# Side-chain recognition between a minibinder and TerB

The target was the tellurite resistance protein TerB from Cytophagales: MDKNQLTILINLAGMDGEVDESERRLIMRIAHAHGLSEEDVAQIFELENHVIDFDELSDDQRFDTLHHLVQLMKVDGKIFDEEISYCMAMAKKLGYPLEAVMDLYSQVHANVKLKSEIQKIKKKYHGKG

The starting binder had 78 residues: SSAYAGMTNEEITAIFEKRFNRKIRNFLEEIREELEEDEDFTPEEVEEFIRYAEEELKQEKRVFMIFFRKLLRLAAAQ

A model of the two together, with the target as the first chain:
Amino acid sequence: MDKNQLTILINLAGMDGEVDESERRLIMRIAHAHGLSEEDVAQIFELENHVIDFDELSDDQRFDTLHHLVQLMKVDGKIFDEEISYCMAMAKKLGYPLEAVMDLYSQVHANVKLKSEIQKIKKKYHGKG
Amino acid sequence: SSAYAGMTNEEITAIFEKRFNRKIRNFLEEIREELEEDEDFTPEEVEEFIRYAEEELKQEKRVFMIFFRKLLRLAAAQ
Repeated sequence: MDKNQLTILINLAGMDGEVDESERRLIMRIAHAHGLSEEDVAQIFELENHVIDFDELSDDQRFDTLHHLVQLMKVDGKIFDEEISYCMAMAKKLGYPLEAVMDLYSQVHANVKLKSEIQKIKKKYHGKG
Repeated sequence: SSAYAGMTNEEITAIFEKRFNRKIRNFLEEIREELEEDEDFTPEEVEEFIRYAEEELKQEKRVFMIFFRKLLRLAAAQ
């Protein structure tokens, strides 16, 4: 993950003033999965006018960025016009039609699937603790 | 320009709502099949989890429909 991708995500998270703890955790998880340190993320949070170079992004990085952008929009449960407008602008700059944003937003959530898997484990060990 | 050219926002919204409903049905059926195959789950426990999952997915649909209507309105203003 390069710093252009992380900047795009952090800009969205800050649109409503304060970065929600759930948004911060998601950003940190994404960054760590790609080998970025907490210090790398903190430096980008402190930048006000980081210039984004979209031409540096590969096709895979472009899609990953859009996918994570939509994930961030969904994580705090709030739906602000400013965030939607930013996501639409970023989708265009990343080379995607608005239909891609709609399709990504409509994906059925892993939380229900994860809870079903935890219930299976719980049943397996019922009464063995 | 999109595959939806010439349609009103209400018509586009109805299409996407039907698609979301289909996604919900398919997802619930997949989970039901997985839990029914698990010997540790009674039929009552499966139905209880499906009710939970259905309520969660209905909430997700409500949020999606709010987002979708706002997105269409904002796109039209550009």

The site ran from a hydrophobic patch (target M73, I79, I84, M88, M102 and Y105), bordered by D81, across a loop around H109 to a helix bearing V112, K113, K120 and K123. The binder covered it with two helices and their connecting loop. All structures and outcomes here were computed, and none was measured.

## 1. D38Q/F67Y

The binder carrying D38Q/F67Y was predicted to fall far short of the start. Its loop residue D38 had only grazed target K120, whereas F67, in helix 2, had nestled among target M73, I79, I84 and Y105. The mutant could not be placed reliably, perhaps because a hydroxyl suited that nonpolar patch poorly.

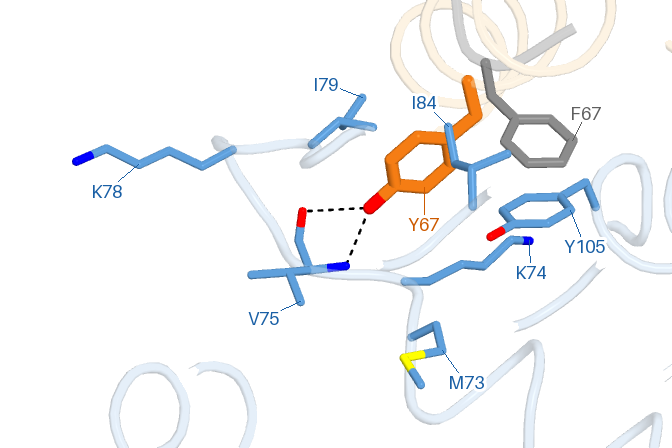
F67Y near target M73, I79, I84 and Y105, with the old side chain gray, the new one orange and target residues blue. Throughout, dashed lines are the polar contacts of just the one model drawn; some don't hold up in repeat predictions, and the text doesn't count them.

## 2. F27H/F67L

With F27H/F67L, predicted affinity diminished greatly, and no dependable binding geometry emerged. Binder F27, in helix 1, had rested against target V108, V112 and K113. Histidine added polarity there while leucine shrank position 67, and either could have been responsible.

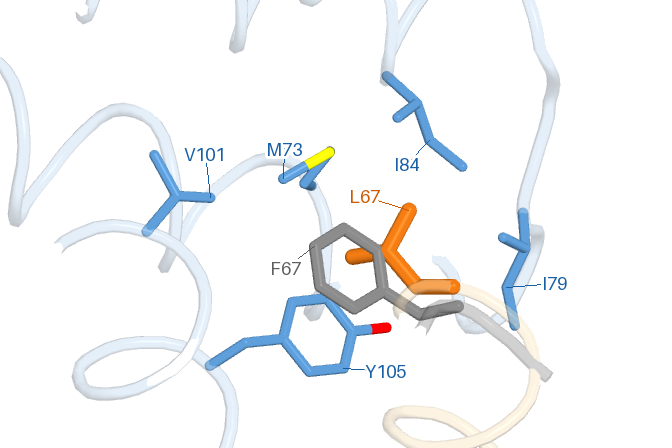
F67L, laid onto the earlier design's pose, near target M73, I79, I84 and Y105.

## 3. K70M

The K70M form was predicted to perform far worse than the running best, and its placement was uncertain. Binder K70, in helix 2, had lain along target I79 and I84, hydrogen-bonding to the I79 backbone and forming a salt bridge with D81. Methionine offered a flexible chain but lacked the amine those polar contacts required.

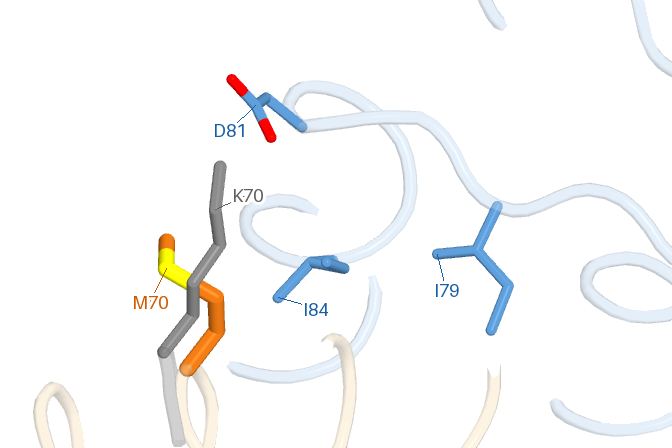
K70M beside target I79, D81 and I84.

## 4. I31F/E60Q

Following I31F/E60Q, the binder was predicted to bind far more strongly and became the running best. In helix 1, I31 had made no consistent contact, but F31 reached target V112 and K113. In helix 2, Q60 stayed against target H109 and hydrogen-bonded to its backbone. Binder E34 lost both a salt bridge with target K120 and a like-charge approach to E117. The gain could not be assigned to either mutation alone.

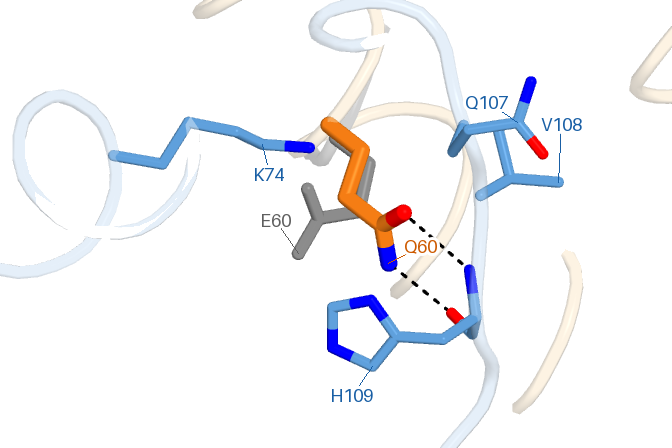
E60Q beside target Q107, V108 and H109.

## 5. L57V/L71V

Following L57V/L71V, the modelled complex showed essentially unchanged binding, and the running best stood. Within helix 2, V57 still met target V108, while position 71 kept target M102 and traded I84 and M88 for L98. Binder F67 additionally reached target V101 and M102, possibly compensating for the smaller side chains.

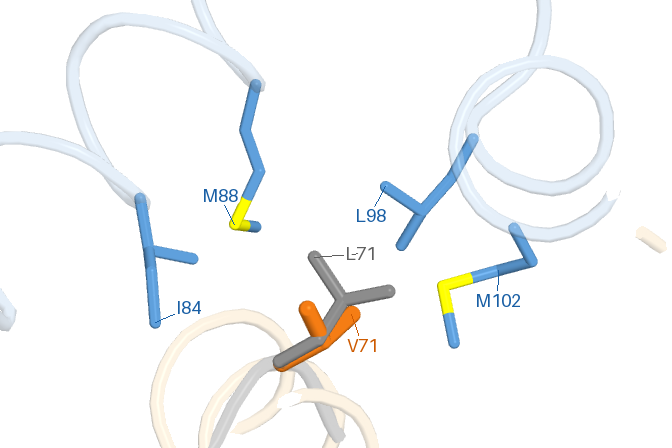
L71V among target I84, M88, L98 and M102.

## 6. L71F/L74N

L71F/L74N gave a far worse predicted binder, with no trustworthy pose. In helix 2, L71 had contacted target I84, M88 and M102, and L74 had contacted target D81 and I84. Crowding by the ring or lost hydrophobic cover at position 74 may have been responsible.

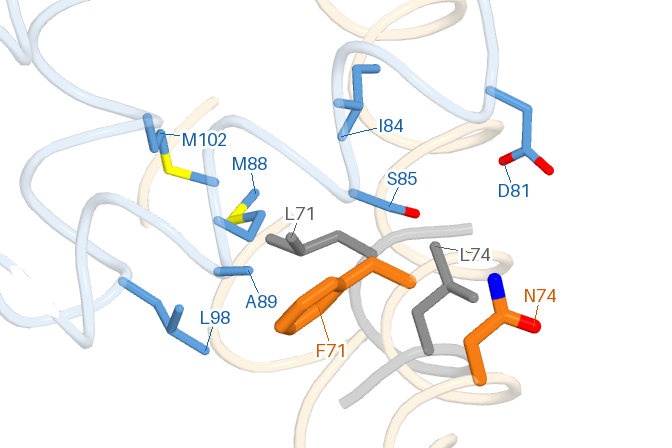
L71F/L74N near target D81, I84, M88 and M102.

## 7. F31L/F49I

The binder carrying F31L/F49I was predicted to underperform the running best. Both positions still met target V112, but L31 lost target K113, and I49, in helix 2, lost target Q119. The aliphatic replacements apparently covered less of this target helix than the rings had.

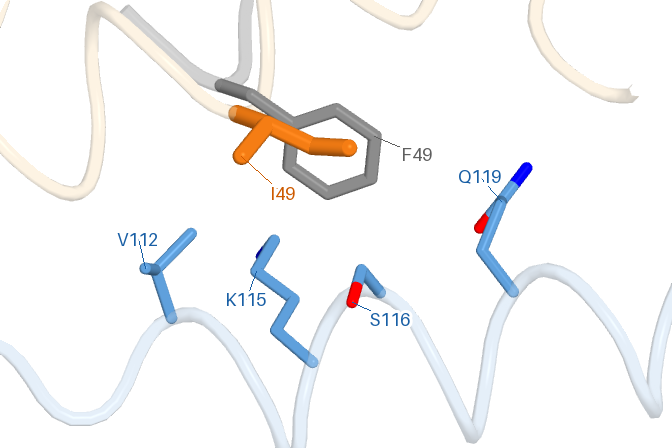
F49I beside target V112, S116 and Q119.

## 8. Q60K

With Q60K, predicted affinity fell sharply. Lysine preserved the hydrogen bond to the backbone of target H109 but no longer lay against that residue, and binder V63 lost target Y105. The hydrogen bond alone seemed insufficient.

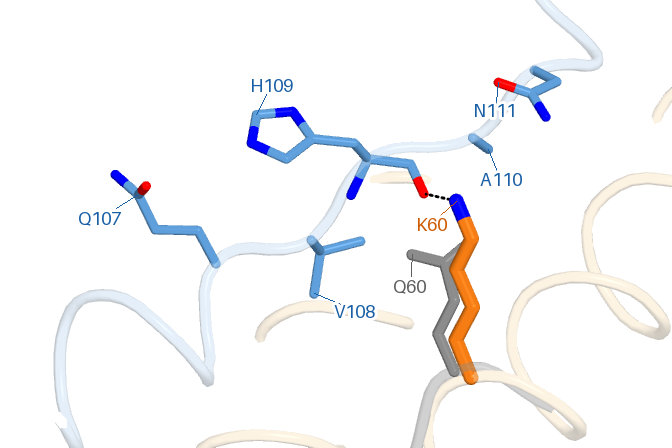
Q60K beside target V108, H109 and A110.

## 9. L57V/K70I

The L57V/K70I form was predicted to perform far worse than the running best and had no well-defined placement. L57V, facing target V108, had been tolerated in mutant 5. Suspicion therefore fell on I70, which could neither pair with target D81 nor donate a side-chain hydrogen bond to the I79 backbone.

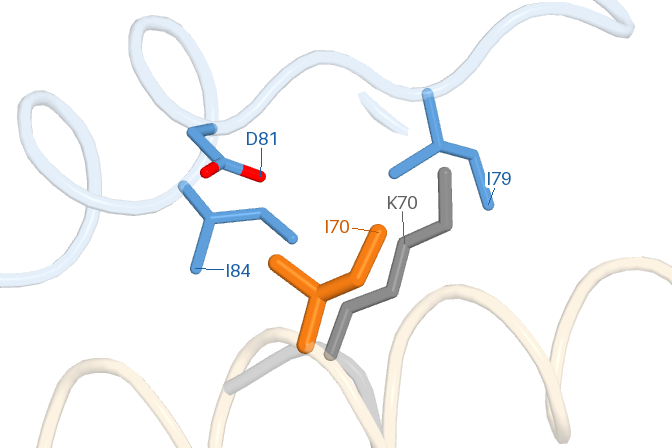
K70I beside target I79, D81 and I84.

## 10. F67Y

Following F67Y alone, the binder was predicted to bind far more weakly, without a reliable pose. An added hydroxyl thus sufficed for a loss like that of mutant 1. Burying it among target M73, I79, I84 and Y105 probably carried a steric or desolvation cost.

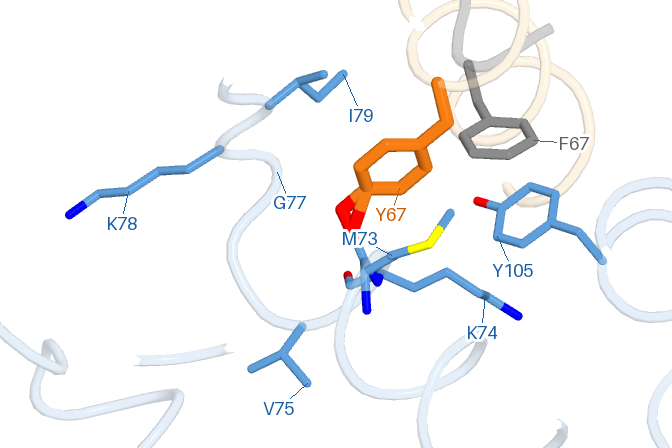
F67Y near target M73, I79 and Y105.

## 11. K23S/F41Q

Following K23S/F41Q, the modelled complex showed severely impaired binding. In helix 1, K23 had skimmed target S106 and Q107, whereas S23 met target V108. In the binder loop, F41 had lain across target S116, Q119 and K120, but glutamine only brushed Q119 and K123. Losing the ring seemed the likelier cause.

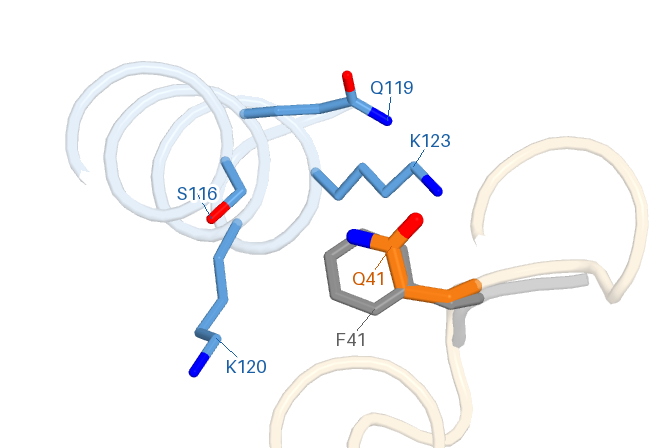
F41Q near target S116, Q119, K120 and K123.

## 12. Y52L

Y52L gave a better predicted binder and was carried forward. At this helix 2 position, both tyrosine and leucine rested against target V112, so the contacts did not explain the gain.

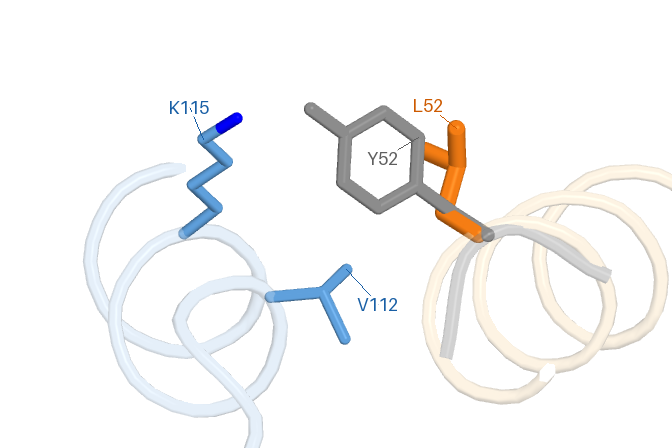
Y52L beside target V112 and K115.

## 13. E34Q/L74H

The binder carrying E34Q/L74H was predicted to underperform the running best. Neutralizing E34, in helix 1, removed its salt bridge with target K113. H74 kept leucine's contacts and added target M88 and a hydrogen bond to S85, but binder R73 lost its salt bridge with target D81. The lost ion pairs may have outweighed these additions.

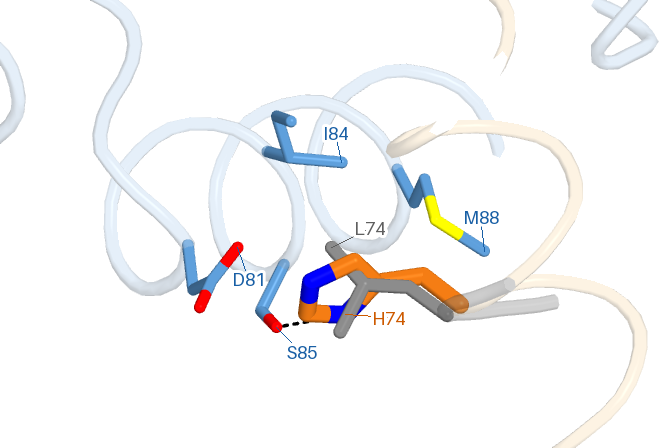
L74H among target D81, I84, S85 and M88.

## 14. D40S/F68V

With D40S/F68V, predicted affinity improved, and this mutant became the running best. Loop position 40 exchanged a backbone hydrogen bond with target K123 for contact with K120. In helix 2, V68 retained phenylalanine's contact with target M102. Binder Y4 and F67 gained target E99 and V101 respectively, although binder F27 lost target V108 and K113. Neither mutation was tested alone.

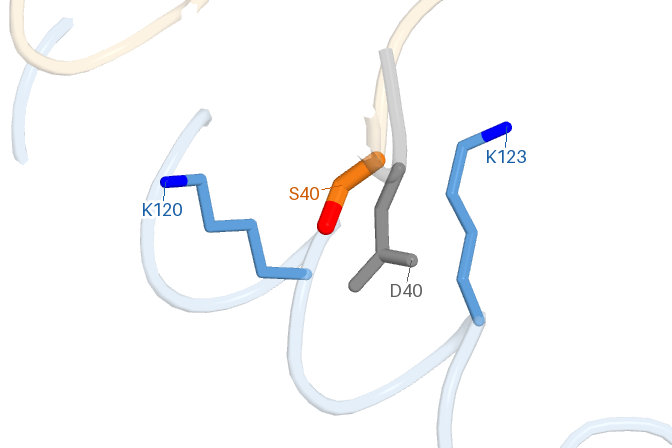
D40S beside target K120 and K123.

## 15. E56S/Q78V

The E56S/Q78V form was predicted to perform worse than the running best. Binder E56, in helix 2, had lain against target A110 and N111 and hydrogen-bonded to the backbone of N111 and V112. Terminal Q78 had merely grazed target M88. Neither replacement held a contact, so position 56 probably mattered more.

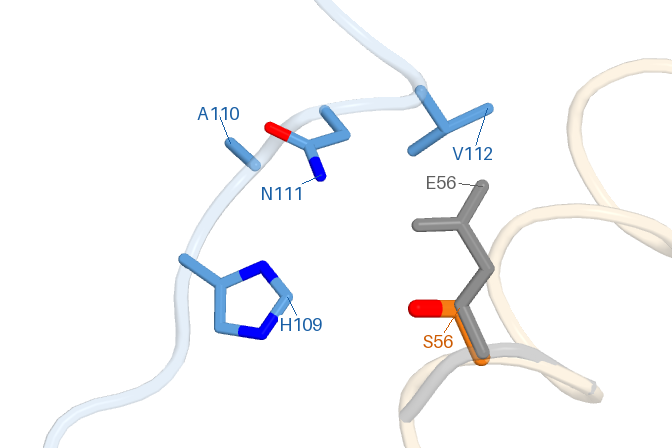
E56S near target A110, N111 and V112.

## 16. Q60R

Following Q60R, the binder was predicted to bind far more weakly. Arginine lost the hydrogen bond to the target H109 backbone and only skimmed that region. Contacts of binder F20, F27 and F31 also shifted, suggesting that the long cation disturbed the surrounding fit.

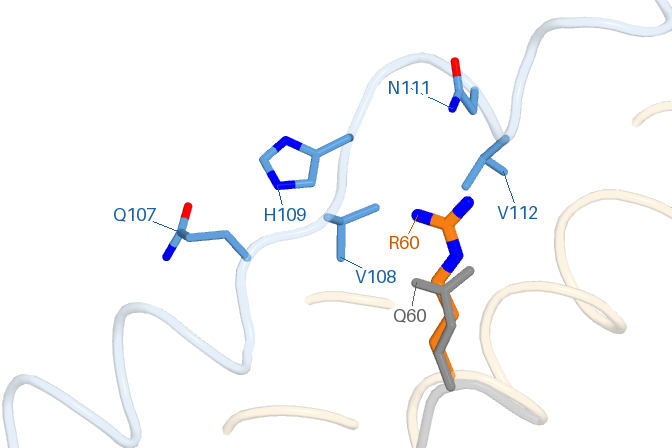
Q60R near target V108, H109, N111 and V112.

## 17. E56N

Following E56N, the modelled complex showed impaired binding. Asparagine made only glancing contact with target N111 and V112, without glutamate's backbone hydrogen bonds. As with serine, polarity was apparently no substitute for the reach or charge of glutamate.

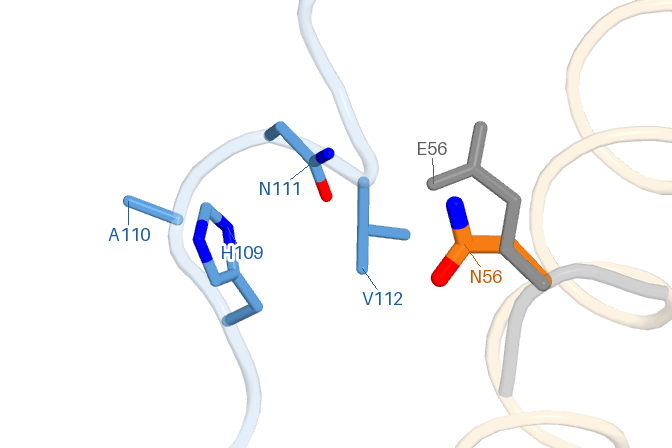
E56N near target A110, N111 and V112.

## 18. Q60K

Q60K, now on the updated running best, gave a worse predicted binder, though the drop was smaller than in mutant 8. Lysine again kept the backbone hydrogen bond while losing close packing with target H109. This time binder F67 also lost target I79.

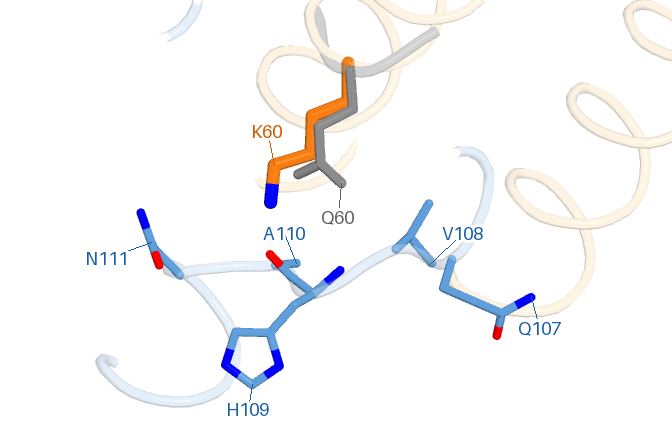
Q60K near target V108, H109 and N111.

## 19. F27V/E34Y

The binder carrying F27V/E34Y was predicted to underperform the running best. V27 lost the ring's contact with target A110 and scarcely reached V108. Y34 lay against target K113 and hydrogen-bonded to E117, but gave up the K113 salt bridge and a backbone hydrogen bond with K120. Either mutation could have caused the decline.

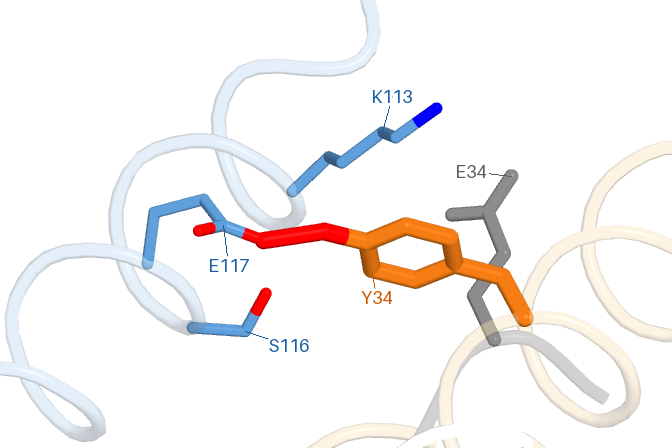
E34Y beside target K113, S116 and E117.

## What TerB wants from a binder

The overall best was mutant 14, which carried I31F/D40S/Y52L/E60Q/F68V and was predicted, with a confidently modelled interface, to bind far better than the start.

Its sequence was: SSAYAGMTNEEITAIFEKRFNRKIRNFLEEFREELEEDESFTPEEVEEFIRLAEEELKQQKRVFMIFVRKLLRLAAAQ

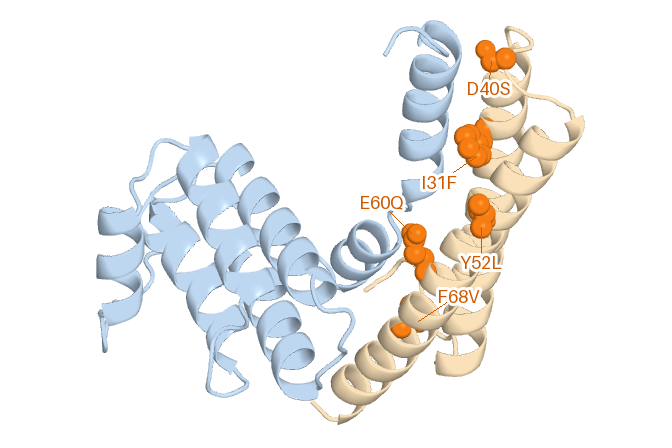
The final complex, with the target pale blue, the binder pale orange and side chains differing from the start as orange spheres.

At the hydrophobic patch, the predictions favored phenylalanine at binder position 67 and aliphatic residues at 68, 71 and 74, though evidence for these three came only from paired mutations. At its rim they favored binder K70, which combined nonpolar contact with a salt bridge to target D81.

Around the target loop, they favored specific polar partners: glutamine at binder position 60 for target H109, and glutamate at 56 for the backbone of target N111 and V112. Along the target's lysine-rich helix, they favored binder L52 and, again from paired mutations, phenylalanines at 31, 41 and 49, with F27 nearby and E34 opposite target K113.

The predictions argued against a hydroxyl on binder ring 67, a nonpolar residue at 70, a cation at 60 and shorter neutral residues at 56. Designs that added a hydrogen bond while losing salt bridges and established packing also fared worse.